Q: How does a nanobody grip a surface where greasy leucines and isoleucines lie among charged side chains and exposed backbone? The target is a YCII-related domain-containing protein from Mucilaginibacter.

Target sequence: MIHASAYKDPHHVMLFFEEITNAANHQQCLTDRVGYYEELKSNGKVVISGNFWNQDKNFVIVSVSNDDELLHIIENDPAIKQNVLELVKAMPF

Starting nanobody: QLQLVESGGGLVQAGGSMRLSCAASRNIAFFLVGWHRQAPGKQRELVAKINIKTANYADSVKGRFTISRDNTKNTVYLQMNSLKVEDTAVYYCAAIDVFTGAEYWGQGTQVTVSS

Structure prediction before any mutation:
């Protein structure tokens, strides 16, 4: 499963992100990120996103068919591109 | 399993530049890869890390060091500019699999900066 480029069916993957301390443009980046995931949600690629209570941690659940699709979604996340969040764990389910 | 091999270390004069390479035995697109260093008598410290496209640096190296990756070569680089004597250390490459949490380390490469 992990790193397999040939999923047979779409898989859900829970992605865990942490905020990078003292990241610049934090507020604007997170605002842009909402739009990014809203568009992906409308295309069936994101199931849900949210924050953990009282922590600077974030998650997204995506529905992807292969590792290339997963990498593409993560690479184009505004918070990844602007060095505001970092991916710390990926959990297929 | 993942094997990591560092290269590119050596002797350099202060103010000079050097590039370290960390070659991985397989694809590392979903690994957090970092460069750590340990000077004699000091604790090992994180210098730079890269996860997907997210790069982070220790304050002591910001603006002088750049981490980058080339997934087609399964290699991560540390470009070190404006080197100082204080940068003298053994530099280690480490990688963490974001799916499993498994952690892998290279053997280290010596960097010596002379005044």
């Amino acid at each position: 499963m992990i790193h397999a480029s040939a999923y047979k069916d779409p898989h859900h993957v829970m992605l865990f992100f942490e905020e990078i301390t003292n990241a610049a443009n934090h507020q604007q980046c997170l605002t842009d990120r909402v739009g990014y995931y809203e568009e992906l949600k409308s295309n069936g690629k994101v199931v849900i996103s949210g924050n953990f209570w009282n922590q600077d941690k974030n998650f997204v659940i995506v529905s992807v068919s292969n590792d290339d699709e997963l990498l593409h979604i993560i690479e184009n996340d505004p918070a990844i591109k602007q060095n505001v969040l970092e991916l710390v764990k990926a959990m297929p389910f | 399993q993942l094997q990591l091999v560092e290269s590119g270390g050596g002797l350099v004069q202060a103010g000079g530049s050097m590039r370290l390479s960390c070659a991985a035995s397989r694809n590392i697109a979903f690994f957090l890869v970092g460069w750590h260093r340990q000077a004699p008598g000091k604790q090992r410290e994180l210098v730079a890390k890269i996860n997907i496209k997210t790069a982070n640096y220790a304050d002591s190296v910001k603006g002088r060091f750049t981490i980058s990756r080339d997934n087609t070569k399964n290699t991560v680089y540390l470009q070190m500019n404006s080197l100082k004597v204080e940068d003298t250390a053994v530099y280690y490459c480490a990688a963490i699999d974001v799916f499993t949490g498994a952690e892998y380390w290279g053997q280290g490469t010596q960097v010596t900066v002379s005044s």

A: It has to cover the nonpolar parts while giving buried polar groups new partners. Every structure and outcome here comes from computation, with no experiment behind it. Numbering runs sequentially along each chain, without an antibody scheme.

Q: Which direction does predicted affinity move with I52Y?

A: Sharply downward. The binder's Ile52, in CDR2, nestles against the target's helical Leu71, Ile74, Glu75 and Ile80. With tyrosine, no reliable binding arrangement emerges, probably because the ring is too large.

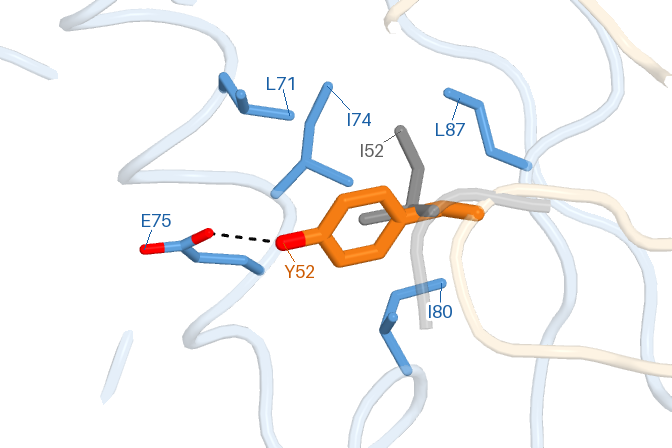
I52Y with the old side chain gray, the new one orange, and target Leu71, Ile74, Glu75 and Ile80 blue. The close-ups each come from a single predicted structure, whose polar contacts are dashed; the discussion ignores those that don't recur across predictions.

Q: Assume G101D is introduced. Is binding predicted to drop?

A: No, it's predicted to rise. The CDR3 glycine has no lasting contact, whereas aspartate forms a salt bridge with target Lys89. The binder's Phe99 also gains a backbone hydrogen bond to that lysine. This mutant becomes the current lead.

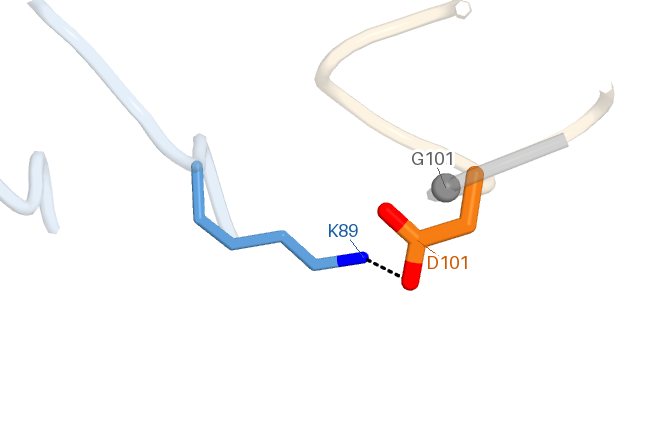
G101D beside target Lys89.

Q: I'm tempted to drop K53F. Would I miss a better binder?

A: No, predicted binding declines steeply. Both side chains at this CDR2 position lean on target Glu75, but binder Ile52 loses target Ile80, while binder Phe99 gains target Leu70. The rigid ring may unsettle its neighbour, though the contacts don't explain so large a loss.

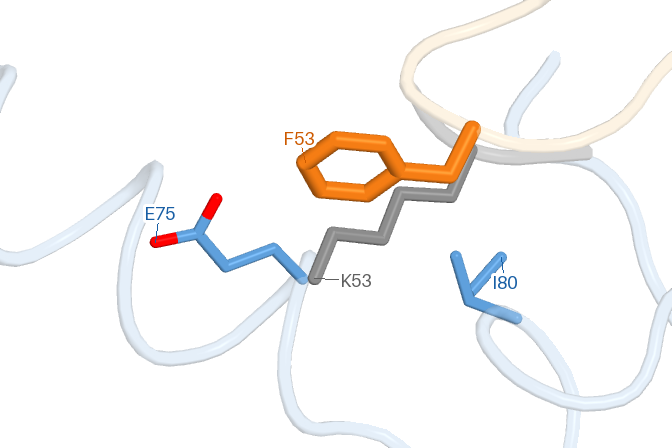
K53F with target Glu75 and Ile80.

Q: Before I put D101Y on the order sheet, does it hurt binding?

A: No, it's predicted to be essentially neutral. Tyrosine gives up the salt bridge but rests against target Lys89 and hydrogen-bonds to the backbone of target Val88, apparently a fair exchange. Asp101 stays.

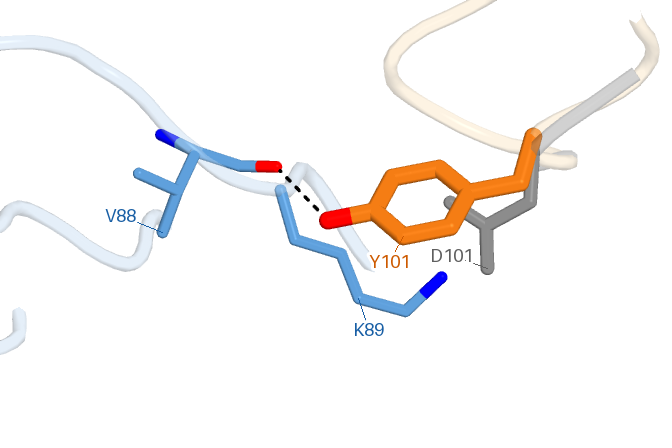
D101Y with target Val88 and Lys89.

Q: Would F30P outcompete the current lead?

A: No, it's expected to lose badly. The binder's Phe30, in CDR1, covers the target's helical Asp67, Leu70 and Leu71, and the proline mutant cannot be placed with confidence. Losing the aromatic ring and constraining the loop could both contribute.

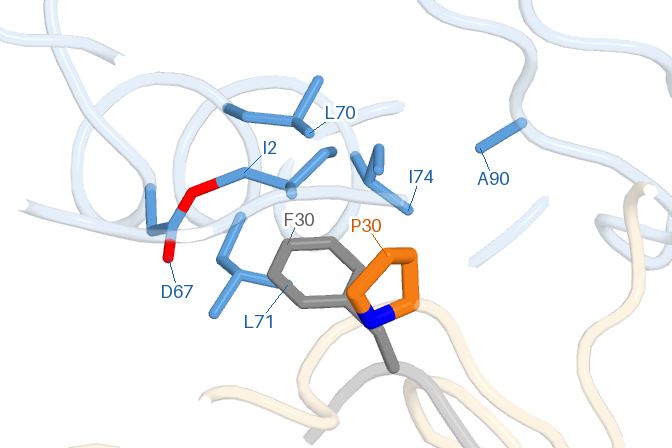
F30P with target Asp67, Leu70 and Leu71.

Q: Where does I52V stand relative to the current lead?

A: Level, in the predictions. Valine keeps target Ile74, Glu75 and Ile80 but no longer reaches Leu71 or Leu87, while binder Asn56 picks up target Ile20. A smaller branched side chain seems sufficient. The lead keeps Ile52.

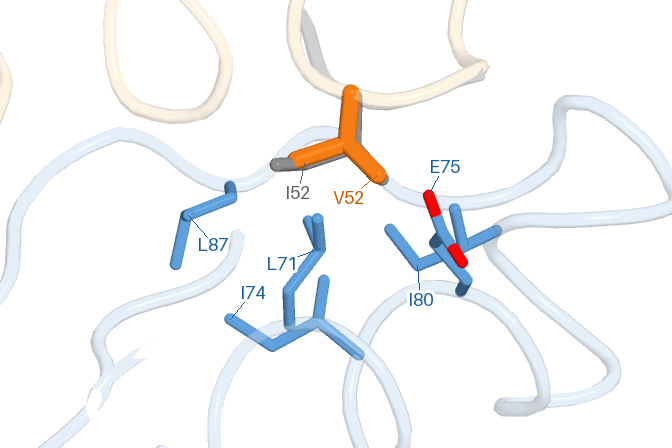
I52V among target Leu71, Ile74, Glu75, Ile80 and Leu87.

Q: Which way does affinity move with F30L?

A: Downward, as modelled. Leucine still touches target Asp67 and Leu71 but misses Leu70, suggesting that this patch needs the ring's reach as well as its greasiness.

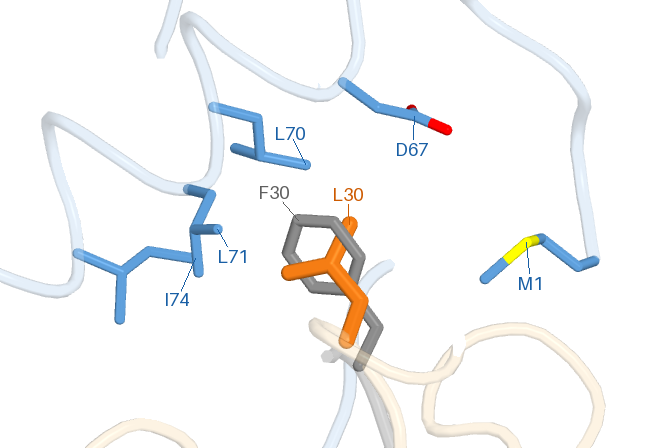
F30L with target Asp67, Leu70 and Leu71.

Q: Suppose V98M goes in. Is binding predicted to drop?

A: Yes, it is. This CDR3 position keeps its backbone-to-backbone hydrogen bond with target Ala90, and methionine adds contact with target Leu87, but binder Ile52 loses target Ile80. The longer chain may shift the fit, so an added contact need not be a gain.

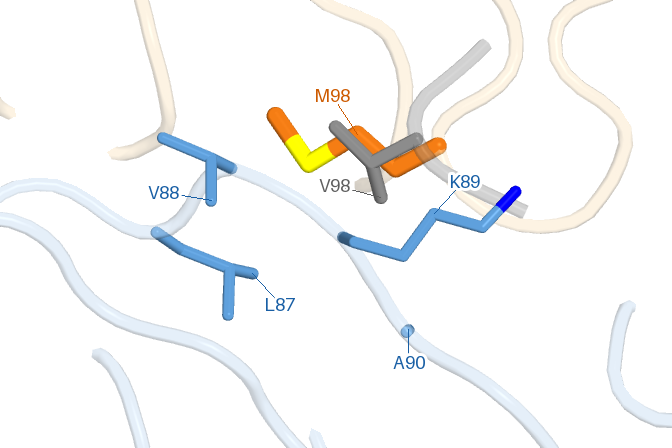
V98M along target Leu87, Val88, Lys89 and Ala90.

Q: Would leaving out T54L mean missing a better binder?

A: No, computed binding declines. In the current lead, Thr54 of CDR2 touches target Ile20 and Asn83, and leucine retains only Asn83. It is also bulkier and lacks a hydroxyl, which may matter so near the target's backbone.

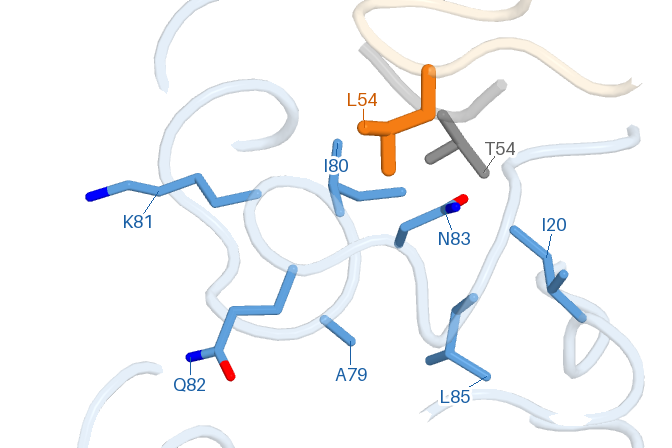
T54L with target Ile20, Ile80, Asn83 and Leu85.

Q: Before I order A55T, does it hurt binding?

A: No, it's predicted to help. The binder's Ala55 only grazes target Asn83, whereas threonine makes a backbone hydrogen bond to it. The starting design has that bond with alanine, so threonine may simply steady CDR2. This swap joins G101D in the current lead.

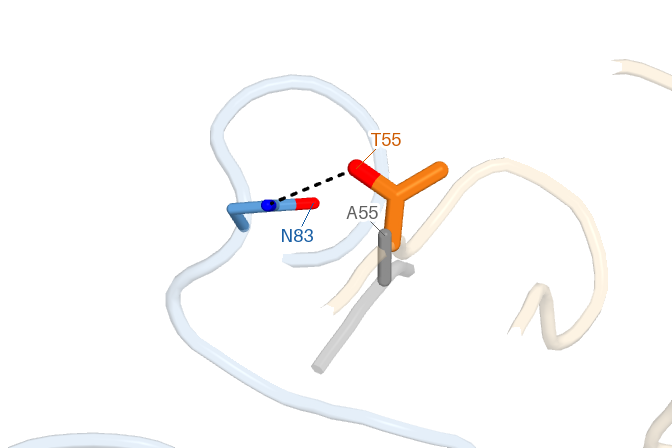
A55T beside target Asn83.

Q: Would N51V outcompete that lead?

A: Yes, the predictions suggest it would. The binder's Asn51 hydrogen-bonds to target Glu86 and the backbone of Leu87. Valine instead sits against Leu87, and binder Thr54 loses touch with target Asn83. Polar groups must shed water to bind, so nonpolar contact may be the better bargain here. The swap is carried forward.

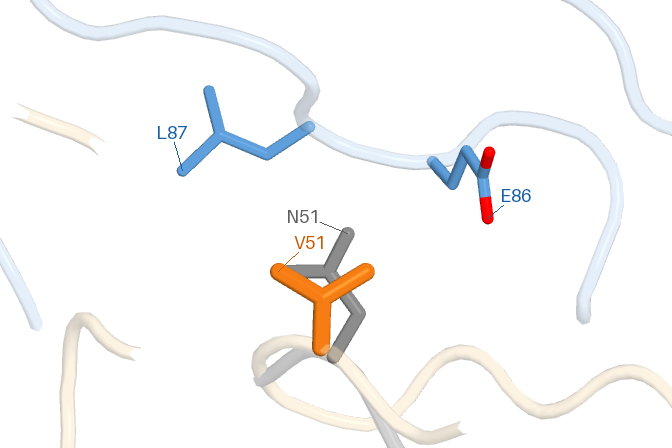
N51V with target Glu86 and Leu87.

Q: Where does D101W stand against the current lead?

A: Behind it in predicted binding. Tryptophan keeps touching target Lys89 and bonds to the backbone of target Val88, and binder Thr54 regains target Asn83. But the salt bridge goes, as does binder Phe99's backbone bond to Lys89. Since tyrosine manages without the charge, tryptophan's extra bulk may be the trouble.

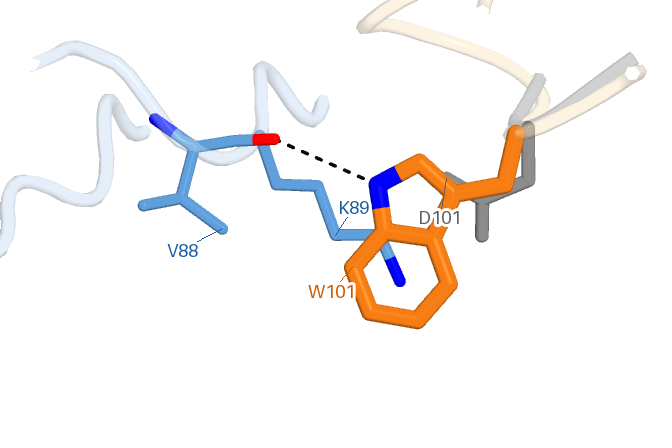
D101W with target Val88 and Lys89.

Q: Which direction does affinity take with T54Y?

A: Steeply downward, by prediction. The binder's Thr54 now contacts target Ile20 and Glu86 and hydrogen-bonds to the backbone of Leu85. Tyrosine yields no trustworthy complex, which, together with the leucine result, suggests a cramped space.

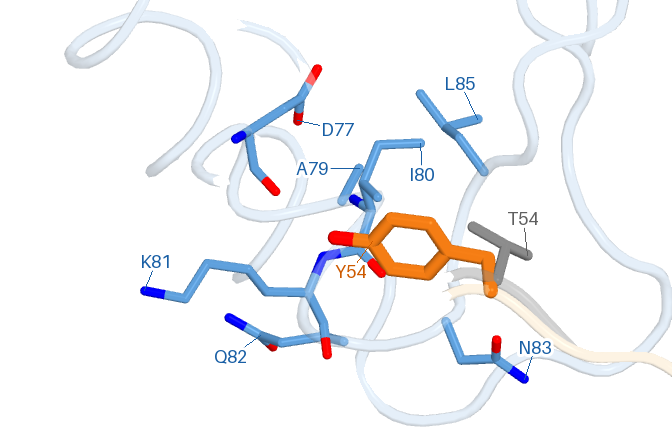
T54Y laid onto the earlier design's pose, near target Ile80, Asn83 and Leu85.

Q: Assume F99S is introduced. Is binding predicted to drop?

A: No, it's predicted to stay level. Serine loses the ring's contacts with target His3, Ala90 and Pro92 but preserves the backbone hydrogen bond to Lys89. The backbone may matter more than the side chain at this CDR3 position. Phe99 remains.

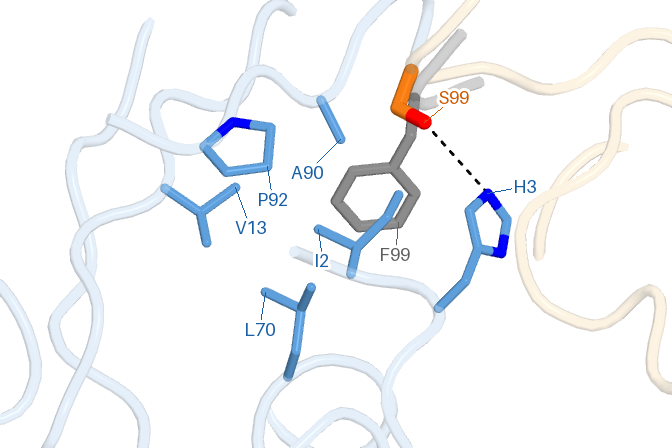
F99S with target His3, Ala90 and Pro92.

Q: If I skip K53R, do I miss a better binder?

A: No, it's expected to bind about the same. Arginine keeps the positive charge and lies against target Glu75 as lysine does, while binder Phe99 slips off target His3. Lys53 stays.

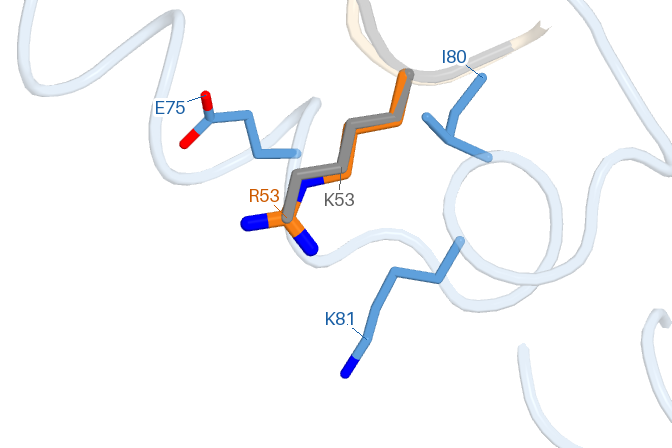
K53R with target Glu75, Ile80 and Lys81.

Q: Before K53I goes on the sheet, does it hurt binding?

A: No, it's modelled as neutral, and the lead is unchanged. Isoleucine trades target Glu75 for Ile80 and Lys81. Binder Ile52 loses target Ile80, and binder Thr54 gains target Asn83. Charge therefore seems dispensable here, and losing that Ile52 contact cannot alone explain the phenylalanine result.

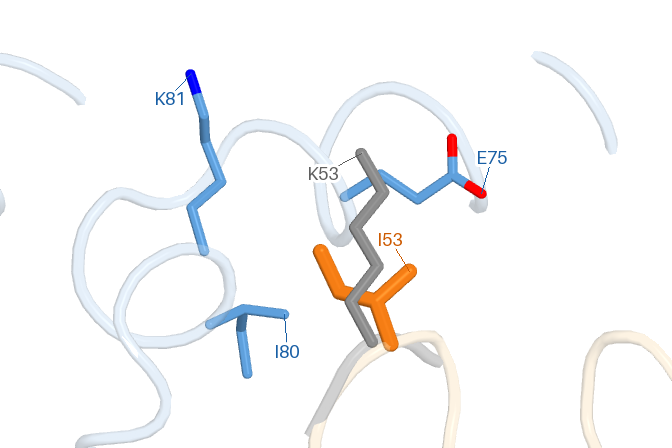
K53I with target Glu75, Ile80 and Lys81.

Q: Would F30D outcompete the current lead?

A: No, it's predicted to lose by a wide margin. The nanobody docks differently, with aspartate against target Phe52 and Trp53 and bonded to the latter's backbone. A carboxylate probably suits neither target Leu70 and Leu71 nor the like charge of Asp67 in the original patch.

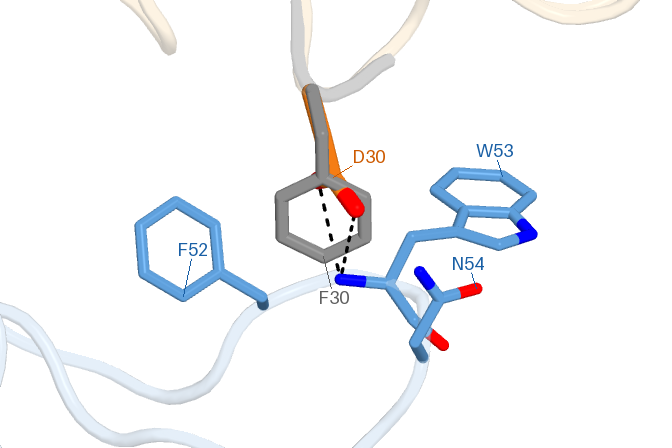
F30D with the old binder laid onto the new pose, near target Phe52, Trp53 and Asn54.

Q: Where does T55I stand relative to the current lead?

A: Level in computed binding. The backbone bond to target Asn83 persists, and binder Asn56 gains a hydrogen bond to target Glu86. Threonine and isoleucine both branch close to the backbone, so shape may count more than the hydroxyl. Thr55 is kept.

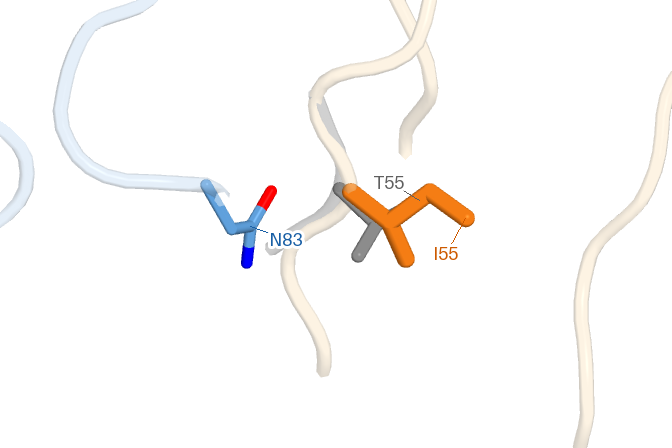
T55I beside target Asn83.

Q: Which design comes out best overall?

A: N51V+A55T+G101D, which has a confidently modelled interface and is predicted to bind far better than the start.

Its sequence: QLQLVESGGGLVQAGGSMRLSCAASRNIAFFLVGWHRQAPGKQRELVAKIVIKTTNYADSVKGRFTISRDNTKNTVYLQMNSLKVEDTAVYYCAAIDVFTDAEYWGQGTQVTVSS

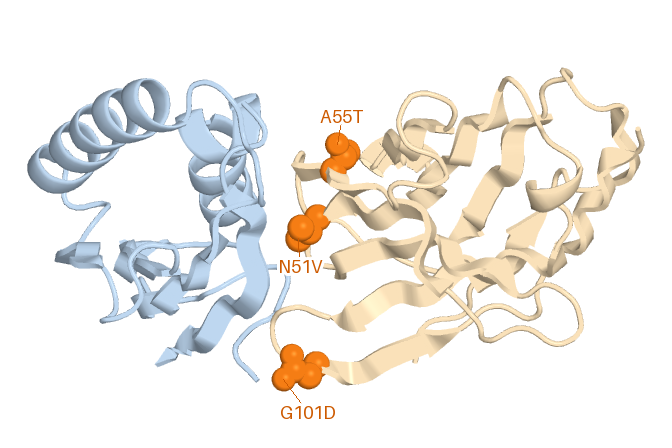
The final complex, with the target pale blue, the binder pale orange and the side chains changed from the start as orange spheres.

Q: What does this target want from a binder?

A: The predictions favor nonpolar cover for its helical patch, with phenylalanine at binder position 30 and isoleucine or valine at 52. Along its strand residues, they favor valine at 51 against target Leu87, a compact threonine at 54 bonded to target Leu85, and aspartate at 101 paired with target Lys89, though tyrosine does about as well there. Binder Lys49 supplies a salt bridge to target Glu86, but no swap tests its value. Backbone hydrogen bonds come from binder positions 55, 98 and 99, with threonine or isoleucine favored at 55, valine over methionine at 98, and either phenylalanine or serine at 99.

They disfavor leucine, proline or aspartate at 30, tyrosine at 52, phenylalanine at 53, added bulk at 54 and tryptophan at 101.